Side-chain swaps in a minibinder against a Thermosipho DUF4130 protein

A tryptophan sat amid the binding site on the target, a DUF4130 domain-containing protein from Thermosipho. Its helix offered a largely hydrophobic face, while nearby loops offered backbone groups for hydrogen bonding.

Target sequence: MMVSYDGTFNGLFKLIQFCYKNNIIPDFVLKKERKISILVDLSEIEFTKKFIHDSYIFLPFLSEIKNIESLIIRYVVTKNTFLEKTLRKISKDVLTEFEKIKRKLYFLEHNGVFISSFSSNSNIIDLLFLYFLERLKNEKFIIYDEKRNIVISYNNQTRKVLKENRVNLFVQNYDPTLHLWDIYQKSITA

Starting 63-residue minibinder: MLTEEERFEKGVEALLKVIEENKDELSDEAAEKLLKNFFLHHPSPNDPLFQREKRKAIQKIRQ

Backbone model:
């Protein structure tokens, strides 16, 4: 059996509720390719915050393991203990990567805009956005996922999500603060 | 065992040490960029105690 959703977390959550209510365990879950980000807009932030530490749905979803959605749905419907262990491990790996990237993320300032970039296996840009939004809510900032070419920009309570080539975002120059930031990070990692 | 607050205070001290050791090569503006980034990683960004520490560290750089 095959089911589909729009590729967003809110869309995944609704699909999970439908499958649970109807006792459906799909073999394949199709993602429609119209959405760039798992979060549609800022109105979904409060909903998503309730789940950012969830080990069985949200975090495994971020892993981007092939057909992870069907594994999540099967666990929710059956509560299978092997699936529980598998999803917990996937979640731990996602969180480990998120914490590593979060800790090292460095914002350069250009024309009044805070700009940072990263690369990761898990699709964590929305987690980084939520974390740094609390810290930069009165500022203009950009976070760029180099692997996925996804840009999230924030200005004046407005979030925009775009597919962008790195060349279009930065005029990259050497900044000595990046080197010193790395030295500092290594000095506190014991 | 250090508390979260103690770890953060140790982090401020470690960063200020890196800044001081390189101050001949760093402008005040560059040092403030490093401090701004440090405070962006604050575990409790709205806590008044940590806002007070931020102001102290910035003033120390500007002296």
């Amino acid at each position: 059996m095959m089911v589909s959703y729009d590729g967003t977390f809110n869309g995944l959550f609704k699909l999970i509720q439908f499958c649970y209510k109807n006792n459906i365990i799909p073999d394949f879950v199709l993602k429609k390719e119209r959405k760039i980000s798992i979060l549609v807009d800022l109105s979904e932030i409060e909903f998503t915050k309730k789940f950012i530490h969830d080990s069985y749905i949200f975090l495994p979803f971020l892993s981007e393991i092939k057909n992870i959605e069907s594994l999540i749905i099967r666990y929710v419907v059956t509560k299978n203990t092997f699936l529980e262990k598998t999803l917990r491990k996937i979640s731990k790996d996602v969180l480990t990567e998120f914490e590593k990237i979060k800790r090292k993320l460095y914002f350069l300032e250009h024309n009044g805009v805070f700009i940072s970039s990263f690369s990761s296996n898990s699709n964590i840009i929305d987690l980084l956005f939520l974390y740094f939004l609390e810290r930069l809510k009165n500022e203009k900032f950009i976070i760029y996922d180099e692997k996925r070419n996804i840009v999230i920009s924030y200005n004046n309570q407005t979030r925009k999500v775009l597919k962008e080539n790195r060349v279009n975002l930065f005029v990259q120059n050497y900044d000595p603060t990046l080197h010193l930031w790395d030295i500092y990070q290594k000095s506190i990692t014991a | 065992m250090l508390t979260e607050e103690e770890r953060f205070e140790k982090g401020v001290e470690a960063l200020l040490k890196v800044i001081e050791e390189n101050k001949d090569e760093l402008s005040d503006e560059a040092a403030e960029k490093l401090l701004k980034n440090f405070f962006l990683h604050h575990p409790s960004p709205n806590d008044p105690l940590f806002q007070r520490e931020k102001r102290k560290a910035i003033q120390k750089i500007r002296q």

Nothing was measured in a lab: the structures were computed, and each effect was judged by how a prediction model rated the interface. Below, residues numbered above 100 belong to the target, including that tryptophan, W181, and all others to the binder. Each mutant was made from, and compared with, the parent sequence, meaning the best design up to that point.

The first mutant, N22F+F38Q+P45Q, changed residues that lay against the target's L180, Y184 and R135, respectively. It ranked lower. F22 additionally reached I183, Q38 hydrogen-bonded to Y184, and Q45 stayed on R135. A polar amide may have suited the hydrophobic face less well than phenylalanine did, although no swap was isolated.

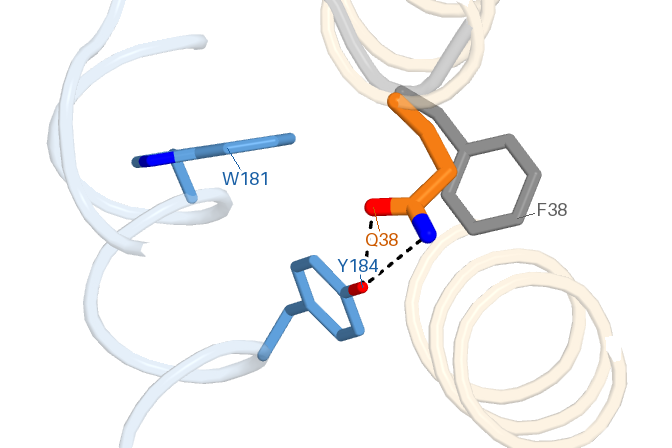
F38Q is shown near W181 and Y184, with the old side chain gray, the new one orange and target residues blue. Each close-up shows one of several predicted models, with close polar atoms joined by dashes; some don't hold up in repeat predictions, and the text doesn't count them.

F38V alone replaced the aromatic ring in the binder's second helix that rested on Y184. The predicted effect was negative. Valine touched both W181 and Y184, but the binder's V18 lost its contact with Y184, suggesting that the smaller side chain loosened the surrounding packing in this background.

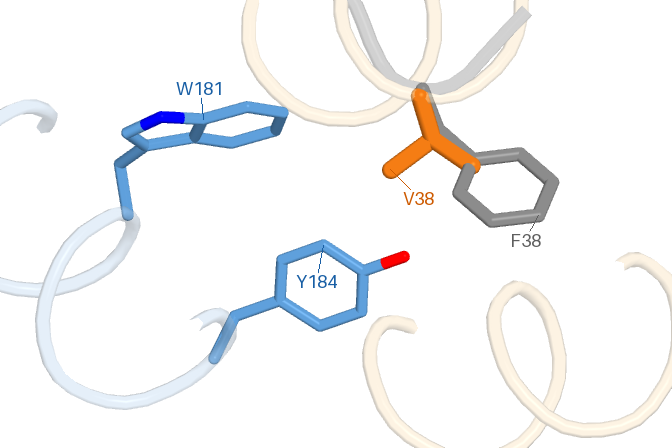
F38V is shown beside target W181 and Y184.

In G11A+N37S+L40K+I61R, the original G11 grazed Y184 and I61 had no lasting contact. N37 lay against Y106, F107 and W181 and hydrogen-bonded to the F107 backbone, while L40 touched F107 and L136 and bonded through its own backbone to R135. This mutant ranked far lower and could not be placed reliably on the target. Serine may have been too short for the hydrogen bond, or lysine too polar for leucine's place.

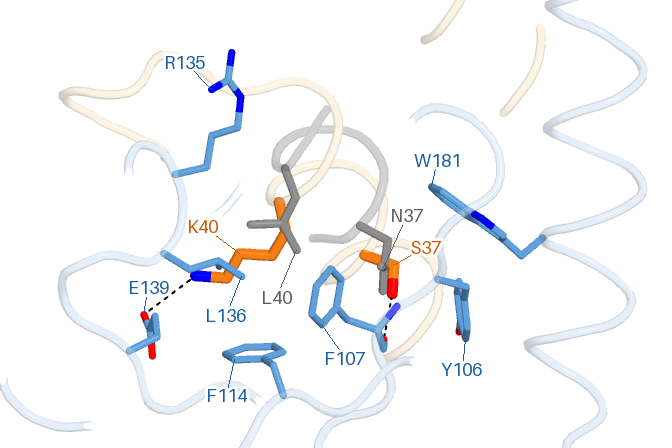
L40K and N37S appear with target Y106, F107, R135, L136 and W181.

A14I+V18I+H42Q altered two first-helix residues, A14 on Y184 and V18 on L180 and Y184, plus a loop residue whose backbone bonded to R135. It ranked higher and became the parent sequence. I14 stayed on Y184, I18 also reached I183, and Q42 kept the backbone bond. The larger aliphatic side chains plausibly filled space along the target helix, though the three swaps shared the credit.

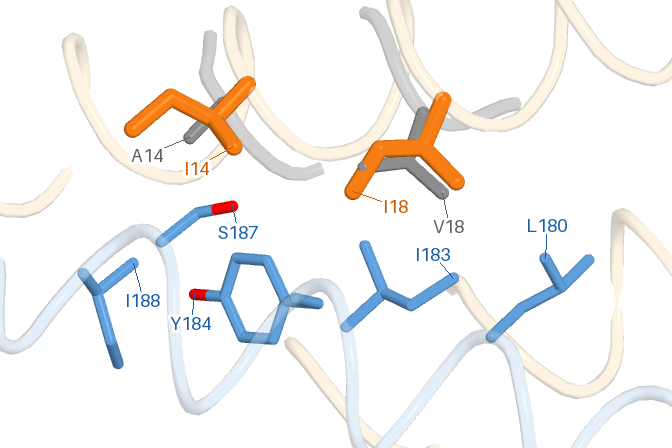
V18I and A14I appear with target L180, I183, Y184, S187 and I188.

N37F+L40M+H41W+P45D replaced both residues lying on F107, the proline on R135, and H41. That histidine nestled among R103, F132 and W181, hydrogen-bonded to the backbones of K102 and L105, and bonded through its own backbone to Y131. The predicted effect was strongly negative. No dependable pose emerged, perhaps because bulky rings at 37 and 41 could not reproduce the close polar fit.

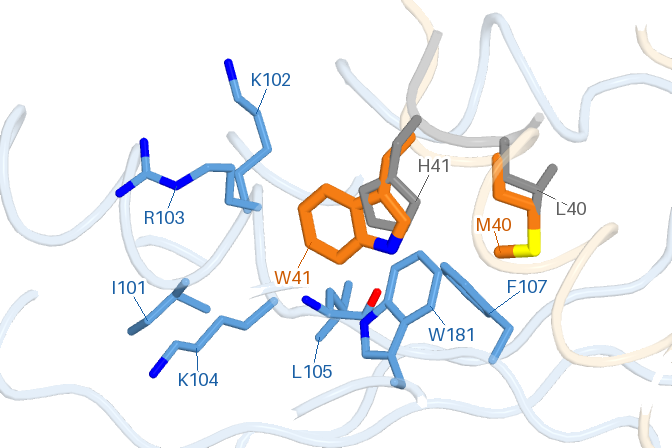
H41W and L40M are laid onto the parent's pose near target K102, R103, L105, F107 and W181.

Before K33V+L34F+P45W, K33 touched Y106 and formed a salt bridge with D175, L34 sat among Y106, T177, L180 and W181, and P45 met R135. The mutant ranked much lower. V33 lost the salt bridge, F34 lost Y106, and I18 slipped off I183, although W45 added E134 and I14 added S187. The missing charge pair or a poorly fitting ring at 34 may have outweighed those gains.

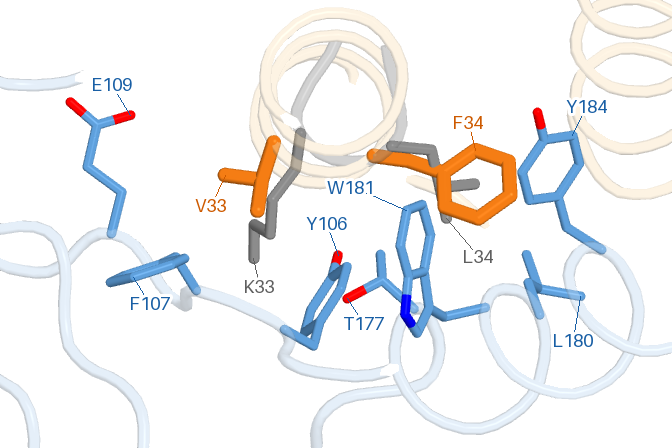
L34F and K33V are shown with target Y106, E109, T177, L180 and W181.

N37S+L40K+H41K+L49I changed the two residues on F107, the histidine bonded to K102 and L105, and a third-helix leucine with no regular partner. It fell far below the parent sequence, with no trustworthy placement. The new lysines would have brought positive charge near R103 and R135, a possible cost on top of disrupted hydrogen bonds.

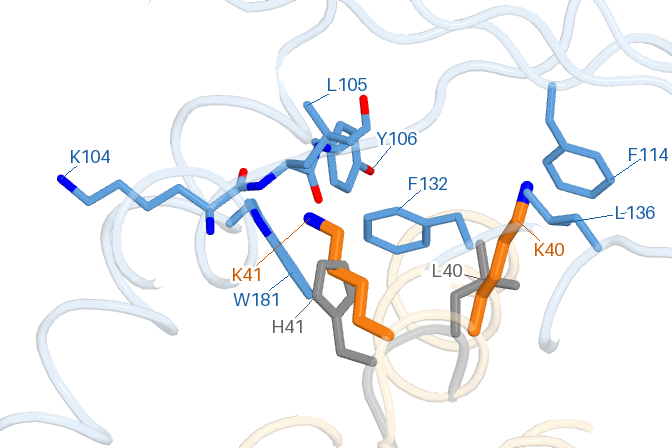
H41K and L40K are overlaid on the parent's pose beside target L105, Y106, F132, L136 and W181.

I18V+K33W+H41Q+P45D involved I18 on the hydrophobic face, K33 paired with D175, H41 in its pocket and P45 on R135. Here the predicted effect was negative. W33 spread over F107, L108, E109 and F114 and bonded to the F107 backbone, but K36 lost its salt bridge to E109. V18 retained only L180, Q41 bonded to L105 but no longer to K102, and D45 left R135. These scattered losses probably exceeded what tryptophan supplied.

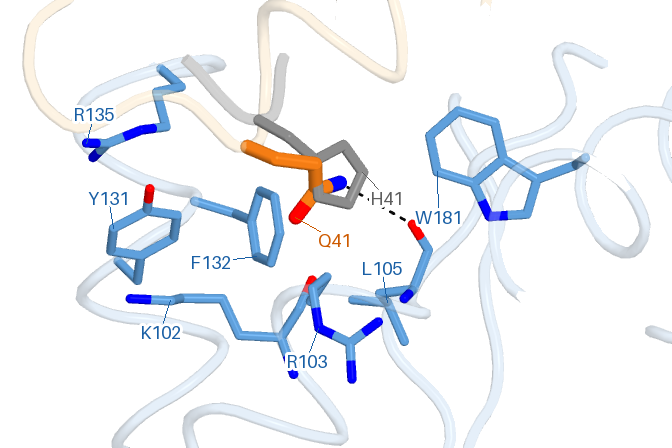
H41Q appears among target K102, R103, L105, Y131, F132 and W181.

V12L lengthened a first-helix residue that made no sustained contact with the target. The predicted effect was positive, and the swap was carried forward. Leucine made no such contact either, so the contacts did not explain the gain. Leucine generally favors helices more than valine does, which may have steadied the binder.

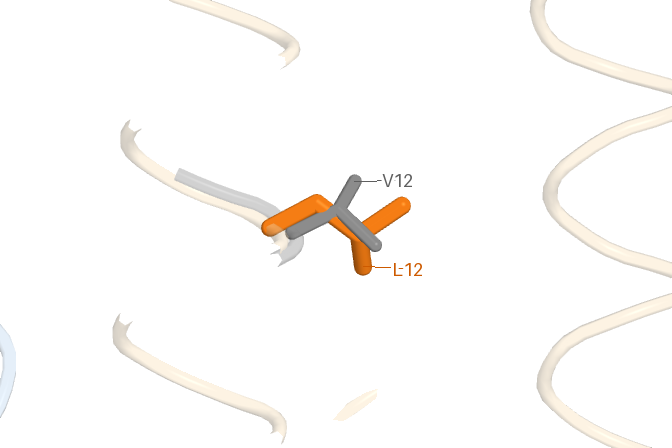
V12L is shown with no target residue close enough to draw.

G11A+N37S+H41E changed the glycine that skimmed Y184 and I188, along with both side chains that hydrogen-bonded to the target's backbone. It ranked far lower, and its position on the target was uncertain. Glutamate normally cannot donate a side-chain hydrogen bond to a backbone carbonyl as histidine can, which may have compounded the shortening at 37.

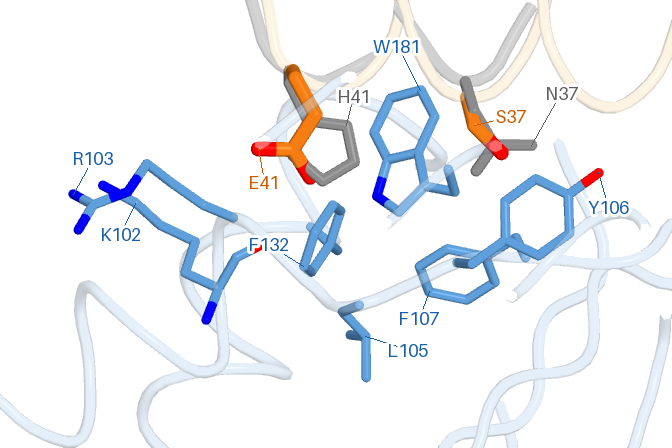
H41E and N37S appear with target K102, L105, Y106, F107 and W181.

With I14L+L26N+L34F+F38V, the swaps fell on I14 and F38 against Y184, the loop residue L26 against L180, and L34 beside W181. A large negative effect was predicted, and no reliable complex was modelled. Reshaping so much hydrophobic surface while making position 26 polar likely spoiled the fit to the target helix.

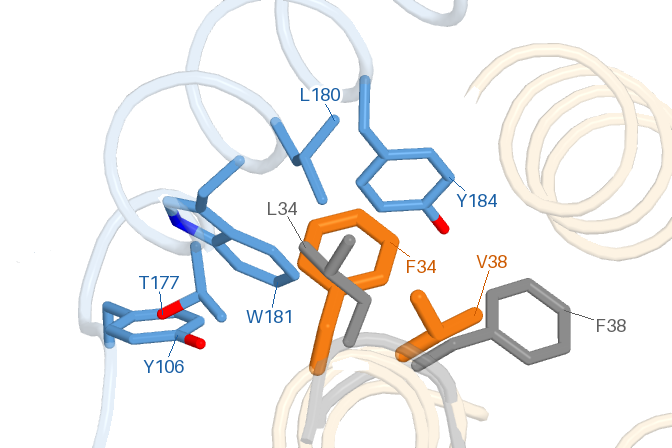
L34F and F38V are shown near target Y106, T177, L180, W181 and Y184.

D28E extended an acidic second-helix residue that had no consistent target partner. The ranking was essentially unchanged, and the parent sequence stayed. Glutamate kept the charge and likewise found no partner, consistent with a position outside the interface.

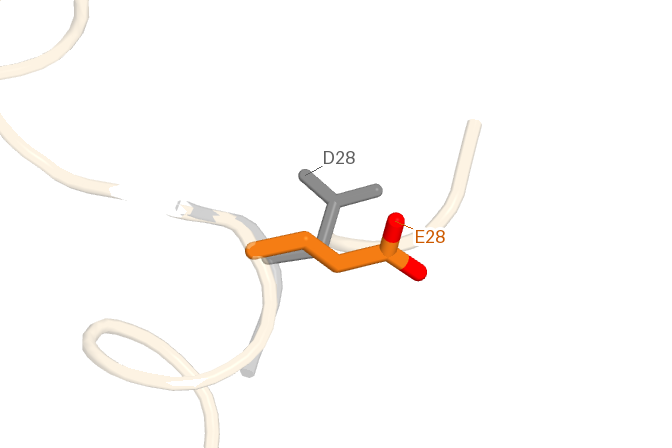
D28E is shown without target residues, none being near enough.

In N22L+K33W+Q42Y, the outgoing residues touched L180, paired with D175 and made a backbone bond to R135, respectively. The result ranked much lower. L22 and Y42 preserved their contacts, and W33 again spread across the stretch around F107. However, the salt bridges to D175 and E109 disappeared, and I18 lost L180 and I183 as G11 and I14 gained contacts at Y184 and I188. Both W33 mutants thus lacked both salt bridges, suggesting that tryptophan's extra contacts came at a price.

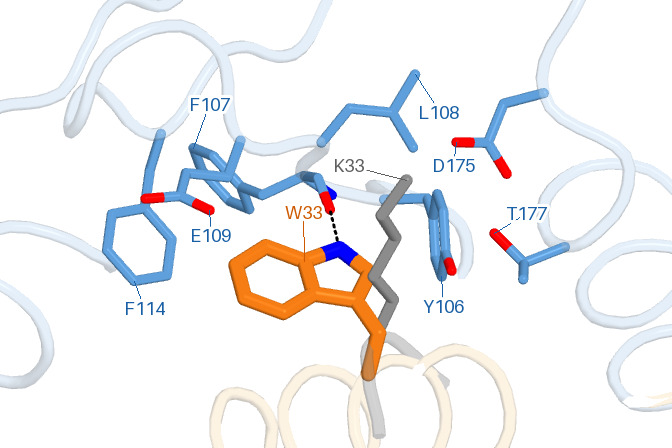
K33W appears with target Y106, F107, L108, E109, F114 and D175.

G11W+D28E+F38V+E53A replaced the glycine that brushed Y184 and I188, the phenylalanine on Y184, and two acidic residues without steady contacts. This mutant ranked higher and became the parent sequence. W11 lay against Y184 and I188, V38 met W181 and Y184, and I14 gained I188. Since F38V alone had been negative in an earlier background and D28E neutral, W11 was a likely contributor, perhaps restoring the aromatic bulk removed at 38. A role for E53A could not be excluded.

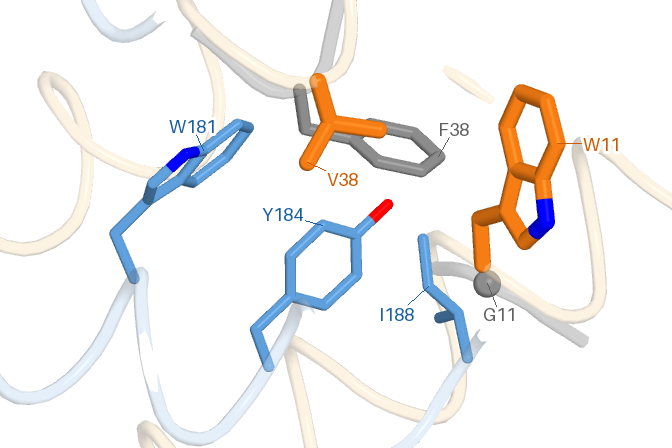
F38V and G11W are shown with target W181, Y184 and I188.

H41A removed the ring that now bonded to the backbones of K102, R103 and L105 and touched R103, F132 and W181. Its predicted effect was negative. Alanine made only a backbone bond to Y131, and K36 lost E109, although W11, L40 and Q42 picked up contacts. This single swap supported the idea that histidine contributed by filling the pocket and satisfying its polar groups.

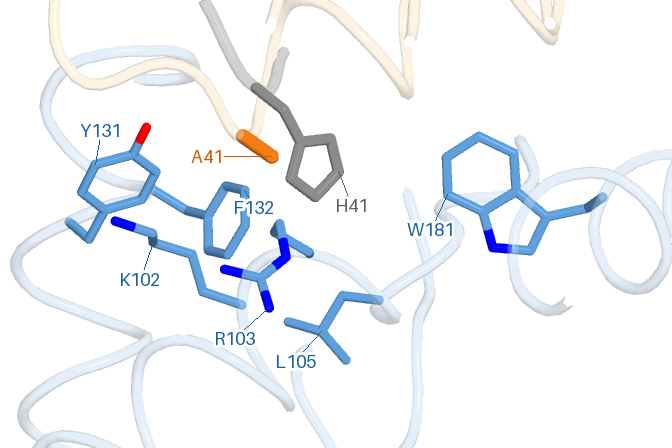
H41A appears among target K102, R103, L105, Y131, F132 and W181.

L26F+L34V+N37D changed L26 on L180, L34 among Y106, T177, L180 and W181, and the asparagine bonded to F107. It ranked far below the parent sequence and yielded no credible pose. Aspartate resembles asparagine in shape but is charged and lacks its hydrogen-bond donor, a plausible cause alongside the altered leucine packing.

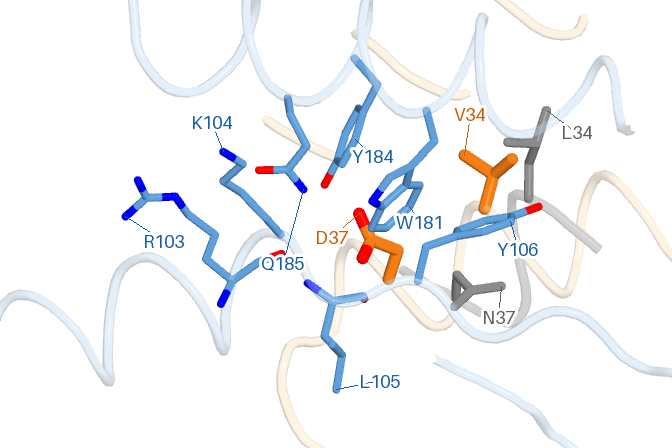
N37D and L34V are laid onto the parent's pose near target L105, Y106, W181 and Y184.

The best design overall carried G11W+V12L+A14I+V18I+D28E+F38V+H42Q+E53A. It ranked far higher than the start, and its interface was predicted with confidence.

Final sequence: MLTEEERFEKWLEILLKIIEENKDELSEEAAEKLLKNVFLHQPSPNDPLFQRAKRKAIQKIRQ

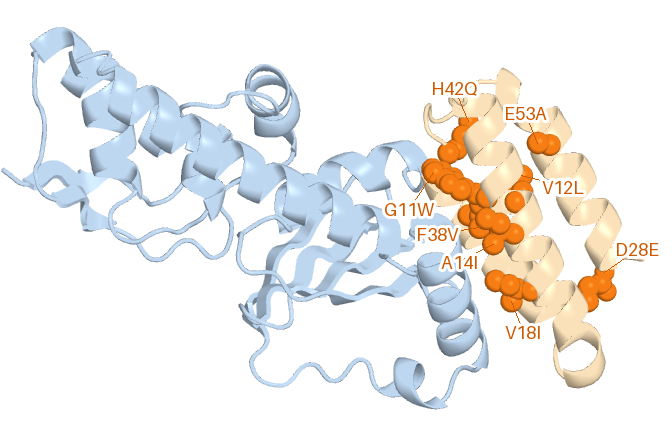
The whole final complex is shown with the target pale blue, the binder pale orange and side chains that differ from the start as orange spheres.

For this target, the predictions favored broad hydrophobic coverage of the helix bearing L180, W181, I183, Y184 and I188. The binder supplied it with tryptophan at 11, isoleucines at 14 and 18, and leucines at 15, 26 and 34. Valine at 38 appeared in a higher-ranking mutant only alongside W11. Away from the interface, leucine was preferred to valine at 12.

Beside that hydrophobic face, the predictions favored keeping N37 and H41 for hydrogen bonds to the target backbone, L40 against F107 and L136, and P45 against R135, which also bonded to the binder's backbone at 40, 42 and 43. Lysines at 33 and 36 complemented the target's D175 and E109. The predictions argued against trimming H41 and, on the weaker evidence of combined swaps, against replacing N37, adding charge at 40 or 41, or putting aromatic rings at 33 or 34. Extra contacts did not raise the ranking when those hydrogen bonds or salt bridges were lost.